A phenylalanine on a strand, beside a helical surface rich in glutamates, marked this site on a plasmid stabilization protein from Chryseobacterium. The binder was a nanobody, numbered sequentially along its chain. Nothing was tested at the bench: all structures and binding effects were computed.

Target: MRIIFSEIASRSYEDIIEFLSRNWTEKEISLFIDEAEKVAEKLKKGKFNLYQKYSHNVRSALIGKKHVRMFFRKESEDLIKVLLFFDMRQDPQKLLDLLS

Starting nanobody, the first baseline: QVQLVESGGGVVQTGDSLMLSCTVSGHSSSRYSIGWFRQTPRKQREFVAAIAHMTDEEIYGNSVKGRFTVSRDNAKNMVYLRMNSLKPEDTAVYFCAVTNYISGRLLNPEYYSYWGQGTQVTVSS

The predicted pose of the binder on its target:
Amino acid sequence: MRIIFSEIASRSYEDIIEFLSRNWTEKEISLFIDEAEKVAEKLKKGKFNLYQKYSHNVRSALIGKKHVRMFFRKESEDLIKVLLFFDMRQDPQKLLDLLS
Amino acid sequence: QVQLVESGGGVVQTGDSLMLSCTVSGHSSSRYSIGWFRQTPRKQREFVAAIAHMTDEEIYGNSVKGRFTVSRDNAKNMVYLRMNSLKPEDTAVYFCAVTNYISGRLLNPEYYSYWGQGTQVTVSS
């Protein structure tokens, strides 16, 4: 199973890292990266169905303890696309718009 | 703290192949995107190649596409740059570096947090 990132997923991931680098420490950055990597590794092993369903072929995982969700879509038998990292404290309409 | 050590540099002839290694210690190499850069006197560091965190996407500079290959072995915490069909213009100090970023920022050395000391590659005619 391969993983790719959409343009939006890459930007949202890096925006979170930028936020953490300005407001928190290297430890918080490392924790975020470790949690995202754990999800990516499980997805590479085909563990797509372990994660919370968001819509027909889109699922999500909580990254860290509280607020960021990683959204991903199964594109084929061998390919998953990461769609977005989203801080769930934001306006829910923004989430709908980014995933439409 | 992450530490990076390059090895495998040397003096070779035009047309030869050479493989550079980058040993990552302090953290697992799988935690980072890893880039190779090169520098000659009086020029800025030039992007050579990178391998992205999580996706393993490989990105190459235009001057090395088709000749160089980046790869990693996370079990050994090693990253490699295989350089084929070497030319005199490939003569440089080669550096490996790591970043938390995964996209177009991989081309820009300003986004890399930890750097190796460099290894010299000299390609003679």
């Amino acid at each position: 199973m391969r993983i790719i990132f959409s343009e939006i997923a890459s930007r949202s991931y890096e925006d979170i890292i930028e936020f953490l680098s300005r407001n928190w420490t290297e430890k918080e950055i490392s924790l975020f990266i470790d949690e995202a990597e754990k999800v990516a590794e499980k997805l590479k092993k085909g563990k797509f169905n372990l994660y919370q369903k968001y819509s027909h072929n889109v699922r999500s995982a909580l990254i860290g303890k509280k607020h960021v969700r990683m959204f991903f879509r199964k594109e084929s038998e061998d390919l998953i696309k990461v769609l977005l990292f989203f801080d769930m404290r934001q306006d829910p309409q923004k989430l709908l718009d980014l995933l439409s | 703290q992450v530490q990076l050590v390059e090895s495998g540099g040397g003096v070779v002839q035009t047309g030869d192949s050479l493989m550079l290694s980058c040993t990552v210690s302090g953290h697992s190499s799988s935690r980072y995107s890893i880039g190779w850069f090169r520098q000659t006197p009086r020029k800025q560091r030039e992007f050579v190649a990178a391998i992205a965190h999580m996706t393993d996407e490989e990105i190459y500079g235009n001057s090395v596409k088709g000749r160089f290959t980046v790869s990693r072995d996370n079990a050994k915490n090693m990253v490699y740059l295989r350089m084929n069909s070497l030319k005199p213009e490939d003569t440089a100090v080669y550096f490996c570096a790591v970043t938390n970023y995964i996209s177009g920022r991989l081309l820009n050395p300003e986004y890399y947090s930890y750097w190796g000391q460099g290894t010299q590659v000299t390609v003679s005619s």

## Mutant 1

Thr55Ala and Tyr101Trp were evaluated together, and the mutant was predicted to bind more weakly than the baseline. In CDR2, alanine kept threonine's contact with target Phe5. In CDR3, tryptophan reached target Ile17 but lost tyrosine's hydrogen bond to target Glu18, a possible cost of removing the hydroxyl.

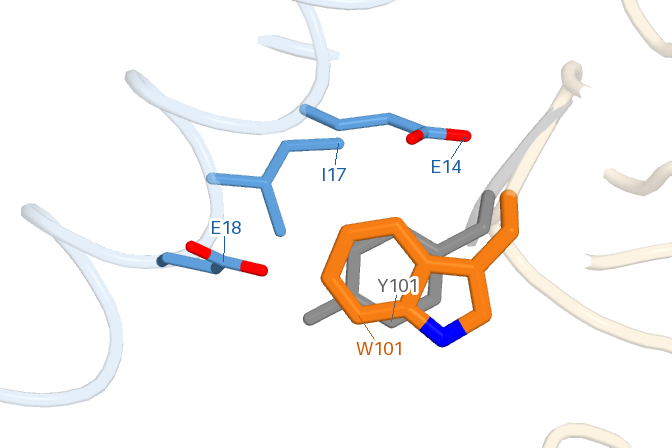
Tyr101Trp beside target Glu14, Ile17 and Glu18, with the old side chain gray, the new one orange and target residues blue. Each close-up shows one of several predicted models, with close polar atoms joined by dashes; only those that persist from model to model count as bonds in the text.

## Mutant 2

With Tyr101Asn and Ile102Ala, predicted binding dropped steeply. The original CDR3 pair had covered target Phe5, Ser10, Tyr13, Glu14 and Glu18. The mutant could not be placed reliably, perhaps because shrinking both side chains removed too much packing surface.

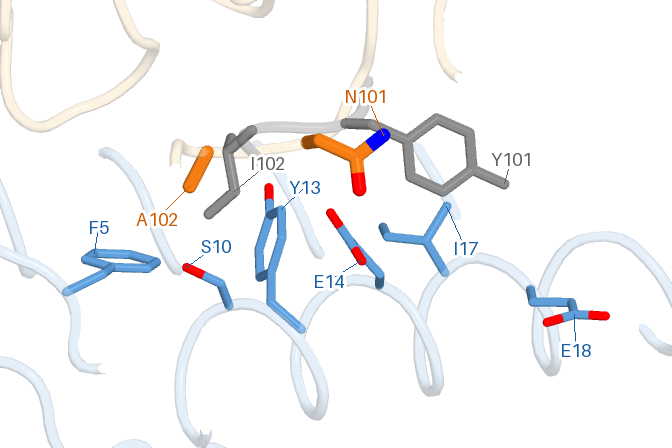
Tyr101Asn and Ile102Ala near target Phe5, Tyr13, Glu14 and Glu18.

## Mutant 3

Arg31Tyr and Tyr101Ser pushed predicted binding far downward. In CDR1, tyrosine lay against target Ser30, Ile33 and Asp34, without arginine's hydrogen bond to Ser30 or salt bridge to Asp34. Serine at 101 only grazed target Glu14 and lost Glu18. Either loss could have mattered.

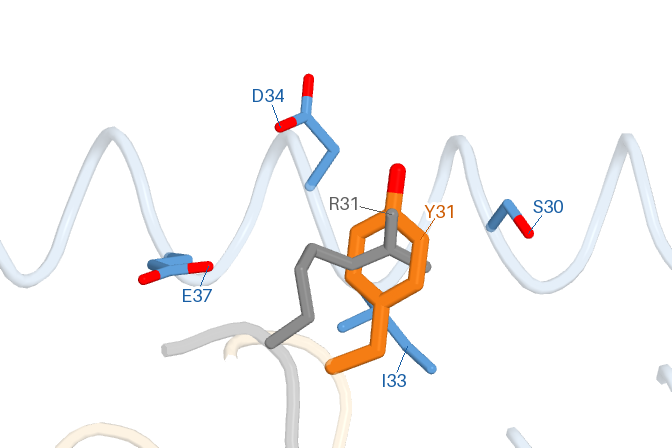
Arg31Tyr beside target Ser30, Ile33 and Asp34.

## Mutant 4

The mutant carrying Thr55Arg and Gly104Asp was predicted to bind more strongly and became the baseline. Arginine kept the contact with target Phe5. In CDR3, where glycine had made no lasting contact, aspartate formed a salt bridge with target Arg11, despite lying near the like-charged Glu7. Binder Asp56 also gained hydrogen bonds to target Arg2 and Ile3, so the credit could not be assigned.

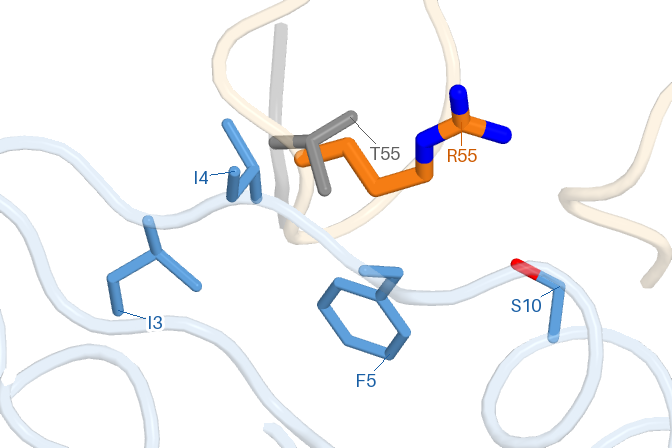
Thr55Arg beside target Ile3, Ile4 and Phe5.

## Mutant 5

Given Arg31Ser and Met54Phe, modelled binding fell sharply. Arg31 only brushed the target in this baseline, as did serine. In CDR2, phenylalanine met the same target residues as methionine: Phe5, Tyr13, Ala36, Glu37 and Ala40. The contacts did not explain the fall.

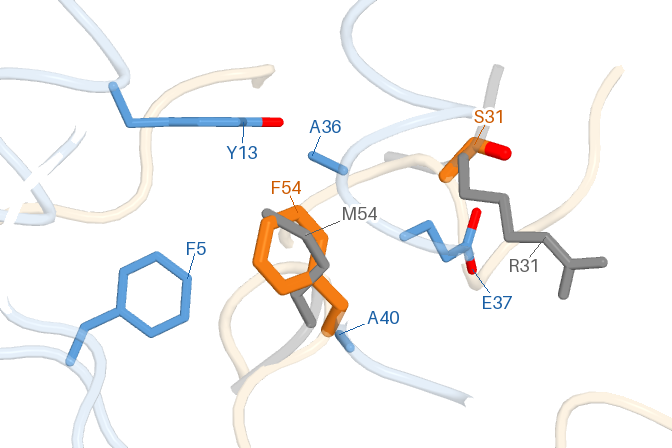
Met54Phe and Arg31Ser, with target Phe5, Tyr13, Ala36, Glu37 and Ala40.

## Mutant 6

Ser29Asn and Asp104Arg moved predicted binding downward. Position 29 in CDR1 made no stable contact either way. At 104, the salt bridge to target Arg11 gave way to two neighboring positive charges, the likelier cause. Binder Ser103 also lost a hydrogen bond to target Glu14.

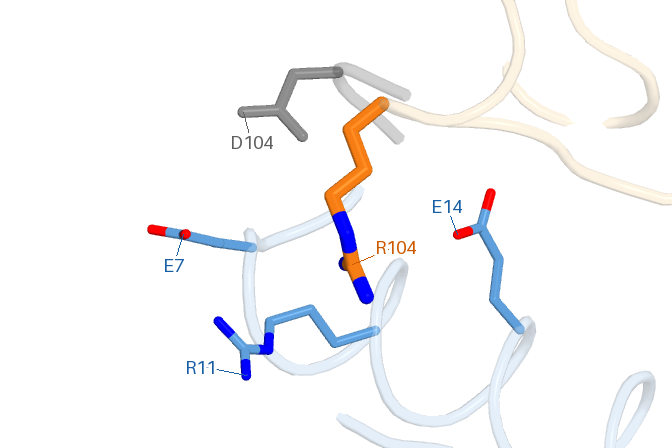
Asp104Arg near target Glu7, Arg11 and Glu14.

## Mutant 7

Evaluated together, Ile102Ala and Ser103Leu gave far weaker predicted binding. Isoleucine had packed against target Phe5, Ser10 and Tyr13, and both original residues had hydrogen-bonded to Glu14. The nanobody now sat differently, with Ala102 at target Ser21 and Leu103 against Glu18 and Arg22, suggesting that the original pair had anchored the loop.

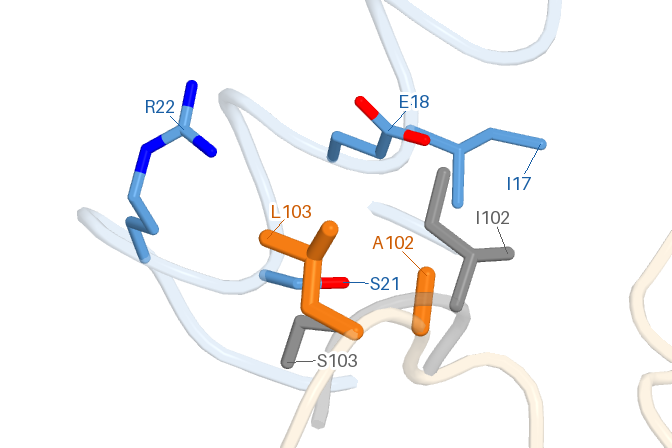
Ile102Ala and Ser103Leu near target Ile17, Glu18, Ser21 and Arg22, with the old binder laid onto the new pose.

## Mutant 8

Predicted binding stayed about level with Ser29Leu and Ser30Ala. Neither CDR1 position held a steady contact before or after, which probably explained the tolerance. The baseline was kept.

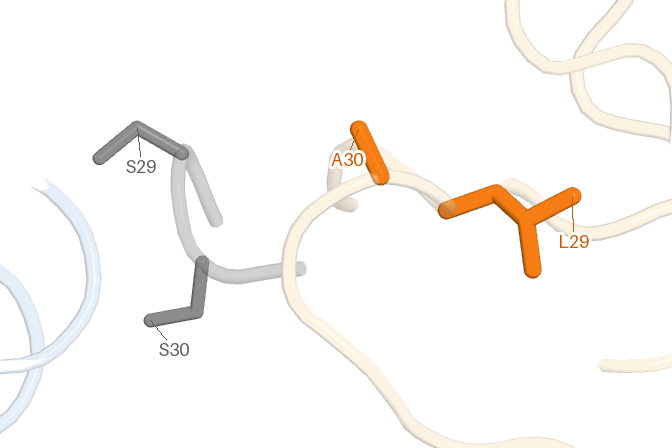
Ser29Leu and Ser30Ala, with the old binder laid onto the new pose and no target residue close enough to draw.

## Mutant 9

His53Leu and Arg55Thr pushed predicted binding upward, making this the baseline. In CDR2, leucine kept histidine's contact with target Ile33, a suitable nonpolar partner, but left Glu37. The restored threonine packed along target Ile3, Ile4 and Phe5, where arginine had met only Phe5. Binder Asp56 lost its bonds to Arg2 and Ile3 of the target, while the backbones of Met54 and Asn100 gained bonds to target Lys44 and Tyr13, respectively.

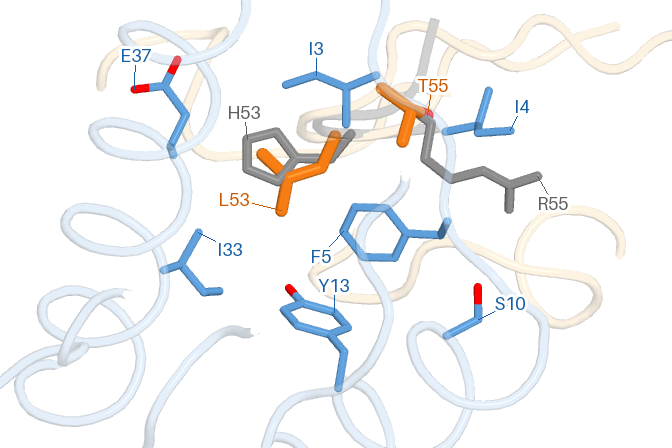
His53Leu and Arg55Thr near target Ile3, Ile4, Phe5, Ile33 and Glu37.

## Mutant 10

The mutant with Asn100Met and Arg105Gln, both in CDR3, was predicted to bind much more weakly. Methionine kept asparagine's contacts with target Tyr13 and Ile33 and added Ile17 and Ile29. Neutral glutamine, however, lost arginine's salt bridges to target Glu14 and Glu18, which plausibly outweighed the extra packing.

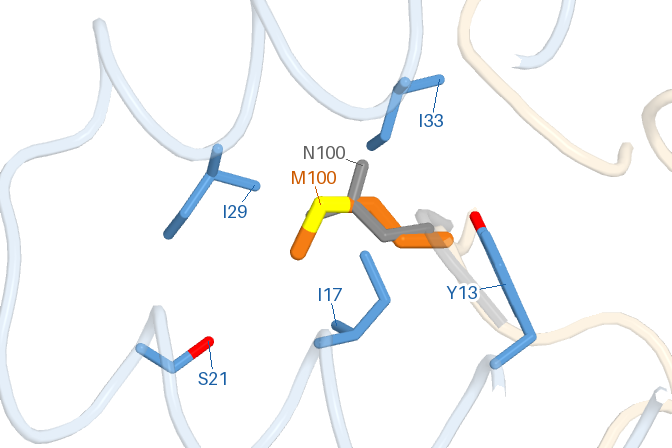
Asn100Met among target Tyr13, Ile17, Ile29 and Ile33.

## Mutant 11

With Met54Phe and Ile102Val, predicted binding rose, and both mutations entered the baseline. Each residue kept its predecessor's partners, including target Phe5 and Tyr13, and binder Asp104 no longer lay close to target Glu14. A larger side chain and a smaller one may have shared this hydrophobic patch better. Met54Phe had also been in Mutant 5, so its effect apparently depended on the accompanying changes.

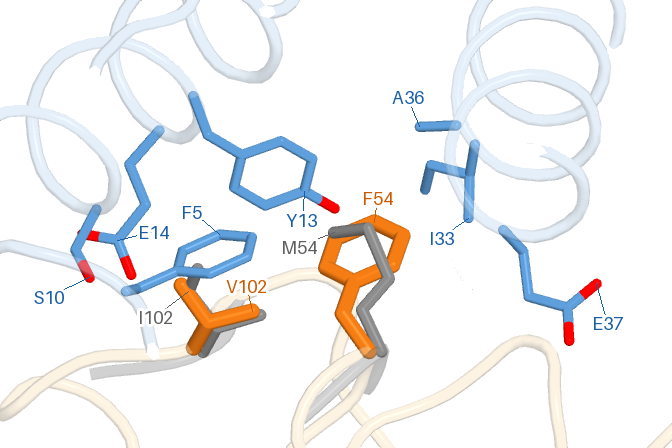
Met54Phe and Ile102Val around target Phe5, Tyr13, Glu14 and Ala36.

## Mutant 12

Arg31Thr and Phe54Met lowered predicted binding. Threonine touched target Ile33 and Asp34 but lacked the hydrogen bond to target Ser30 that arginine made in this baseline. Methionine kept the ring's partners and even added target Phe85, so a wider reach was not enough for the pair.

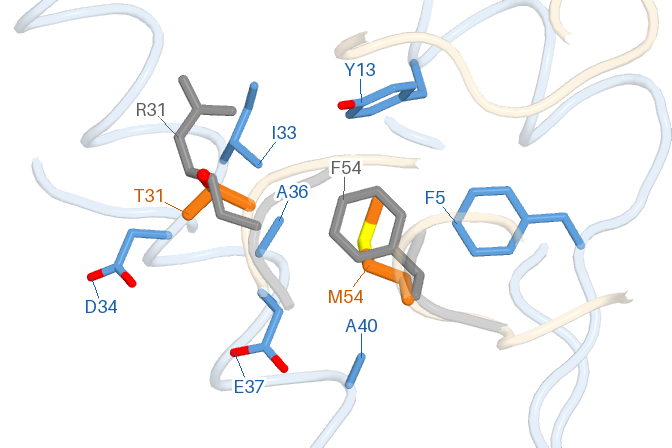
Arg31Thr and Phe54Met near target Phe5, Tyr13, Ile33 and Asp34.

## Mutant 13

Leu53Tyr and Val102Lys were evaluated next, and predicted binding was far weaker. Where leucine had made only glancing contact, tyrosine packed against target Phe5 and Tyr13 and hydrogen-bonded to Glu14. Lysine lost valine's packing with Tyr13 and Glu14, and its charge probably suited the aromatic patch poorly. Binder Asp56 also lost a salt bridge to target Lys44.

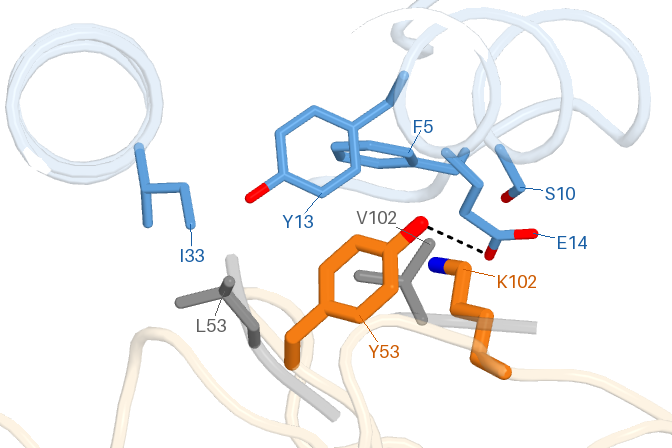
Leu53Tyr and Val102Lys near target Phe5, Tyr13 and Glu14.

## Mutant 14

Given Arg31Asn and Phe54Leu, computed binding dropped. Asparagine kept arginine's contacts and added a hydrogen bond to target Asp34, though it carried no charge. Leucine no longer reached target Ala40 and may have underfilled the space the ring had occupied.

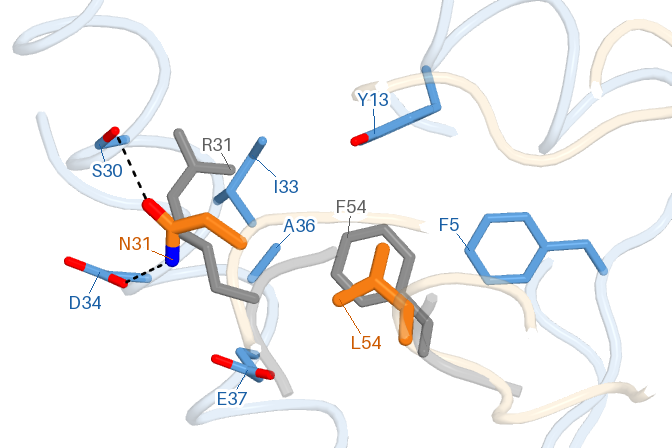
Arg31Asn and Phe54Leu near target Phe5, Tyr13, Ser30 and Asp34.

## Mutant 15

Asn100Pro and Val102Ile drove predicted binding sharply downward. Proline kept the backbone bond to target Tyr13 but traded Ile33 for Ile17, and binder Arg31 lost its hydrogen bond to target Ser30. Isoleucine matched valine's contacts and had served in earlier baselines, so proline's constraint on the loop was the stronger suspect.

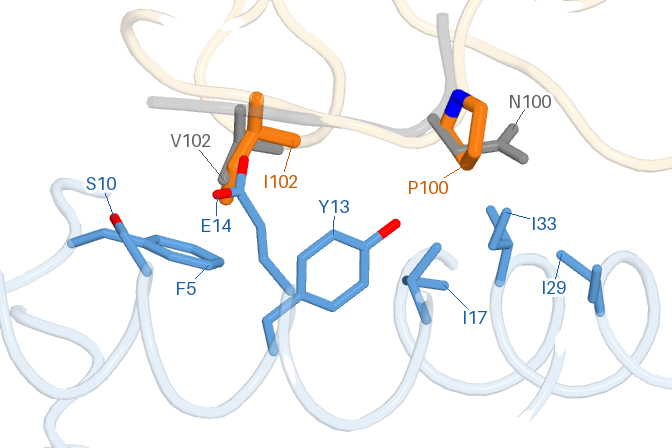
Asn100Pro and Val102Ile near target Phe5, Tyr13, Ile17 and Ile33.

## Mutant 16

The mutant with Phe54Ile and Val102His was predicted to bind more weakly. Isoleucine lost target Tyr13, Ala36 and Ala40, perhaps through shorter reach. Histidine kept target Phe5 and Tyr13 but lost Ser10 and Glu14, and binder Ser103 also let go of Glu14.

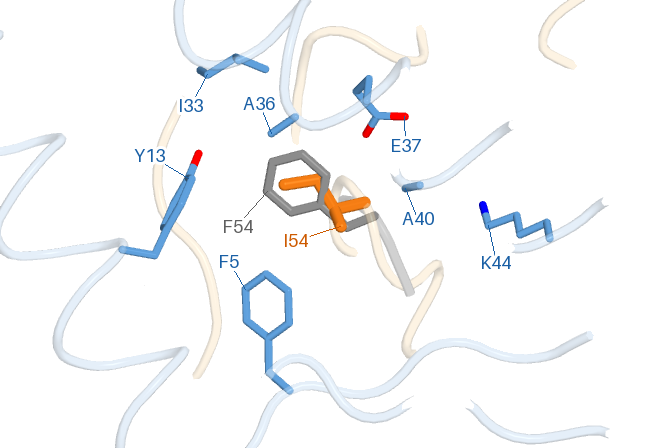
Phe54Ile beside target Phe5, Tyr13, Ala36, Glu37 and Ala40.

## The final design

Mutant 11 was the best overall, with a confidently modelled interface and far stronger predicted binding than the start. It carried His53Leu, Met54Phe, Ile102Val and Gly104Asp.

Final nanobody: QVQLVESGGGVVQTGDSLMLSCTVSGHSSSRYSIGWFRQTPRKQREFVAAIALFTDEEIYGNSVKGRFTVSRDNAKNMVYLRMNSLKPEDTAVYFCAVTNYVSDRLLNPEYYSYWGQGTQVTVSS

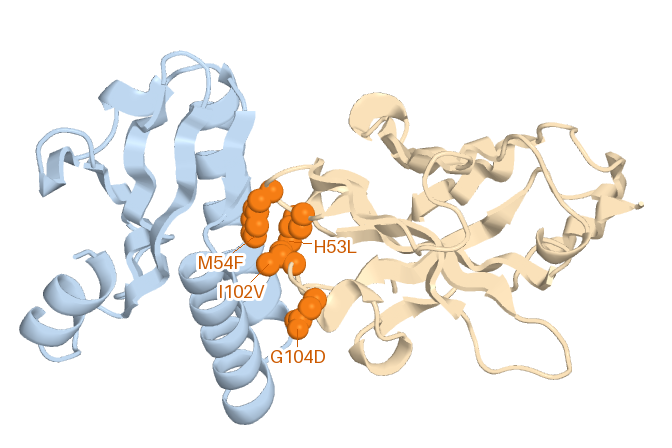
The whole final complex, with the target pale blue, the binder pale orange and side chains that differ from the start as orange spheres.

Because mutations came in pairs, single-position preferences remained inferences. The predictions favored hydrophobic side chains around target Phe5 and Tyr13: phenylalanine at binder 54, reaching Ala36 and Ala40, and valine at 102. Leucine at 53 and threonine at 55, the latter along the target's strand, accompanied them.

At target Glu14 and Glu18, the predictions favored Tyr101 for packing, Ser103 for hydrogen bonds and Arg105 for positive charge. Aspartate was preferred to arginine at 104, near target Arg11, although its salt bridge did not persist in the final model. Binder Arg31, Asp56 and Asn100 held target Ser30, Lys44 and Tyr13, respectively, and every mutant replacing Arg31 or Asn100 fared worse.

The predictions argued against small residues at 101, alanine, lysine or histidine at 102, leucine or isoleucine at 54, proline at 100 and loss of the charge at 105.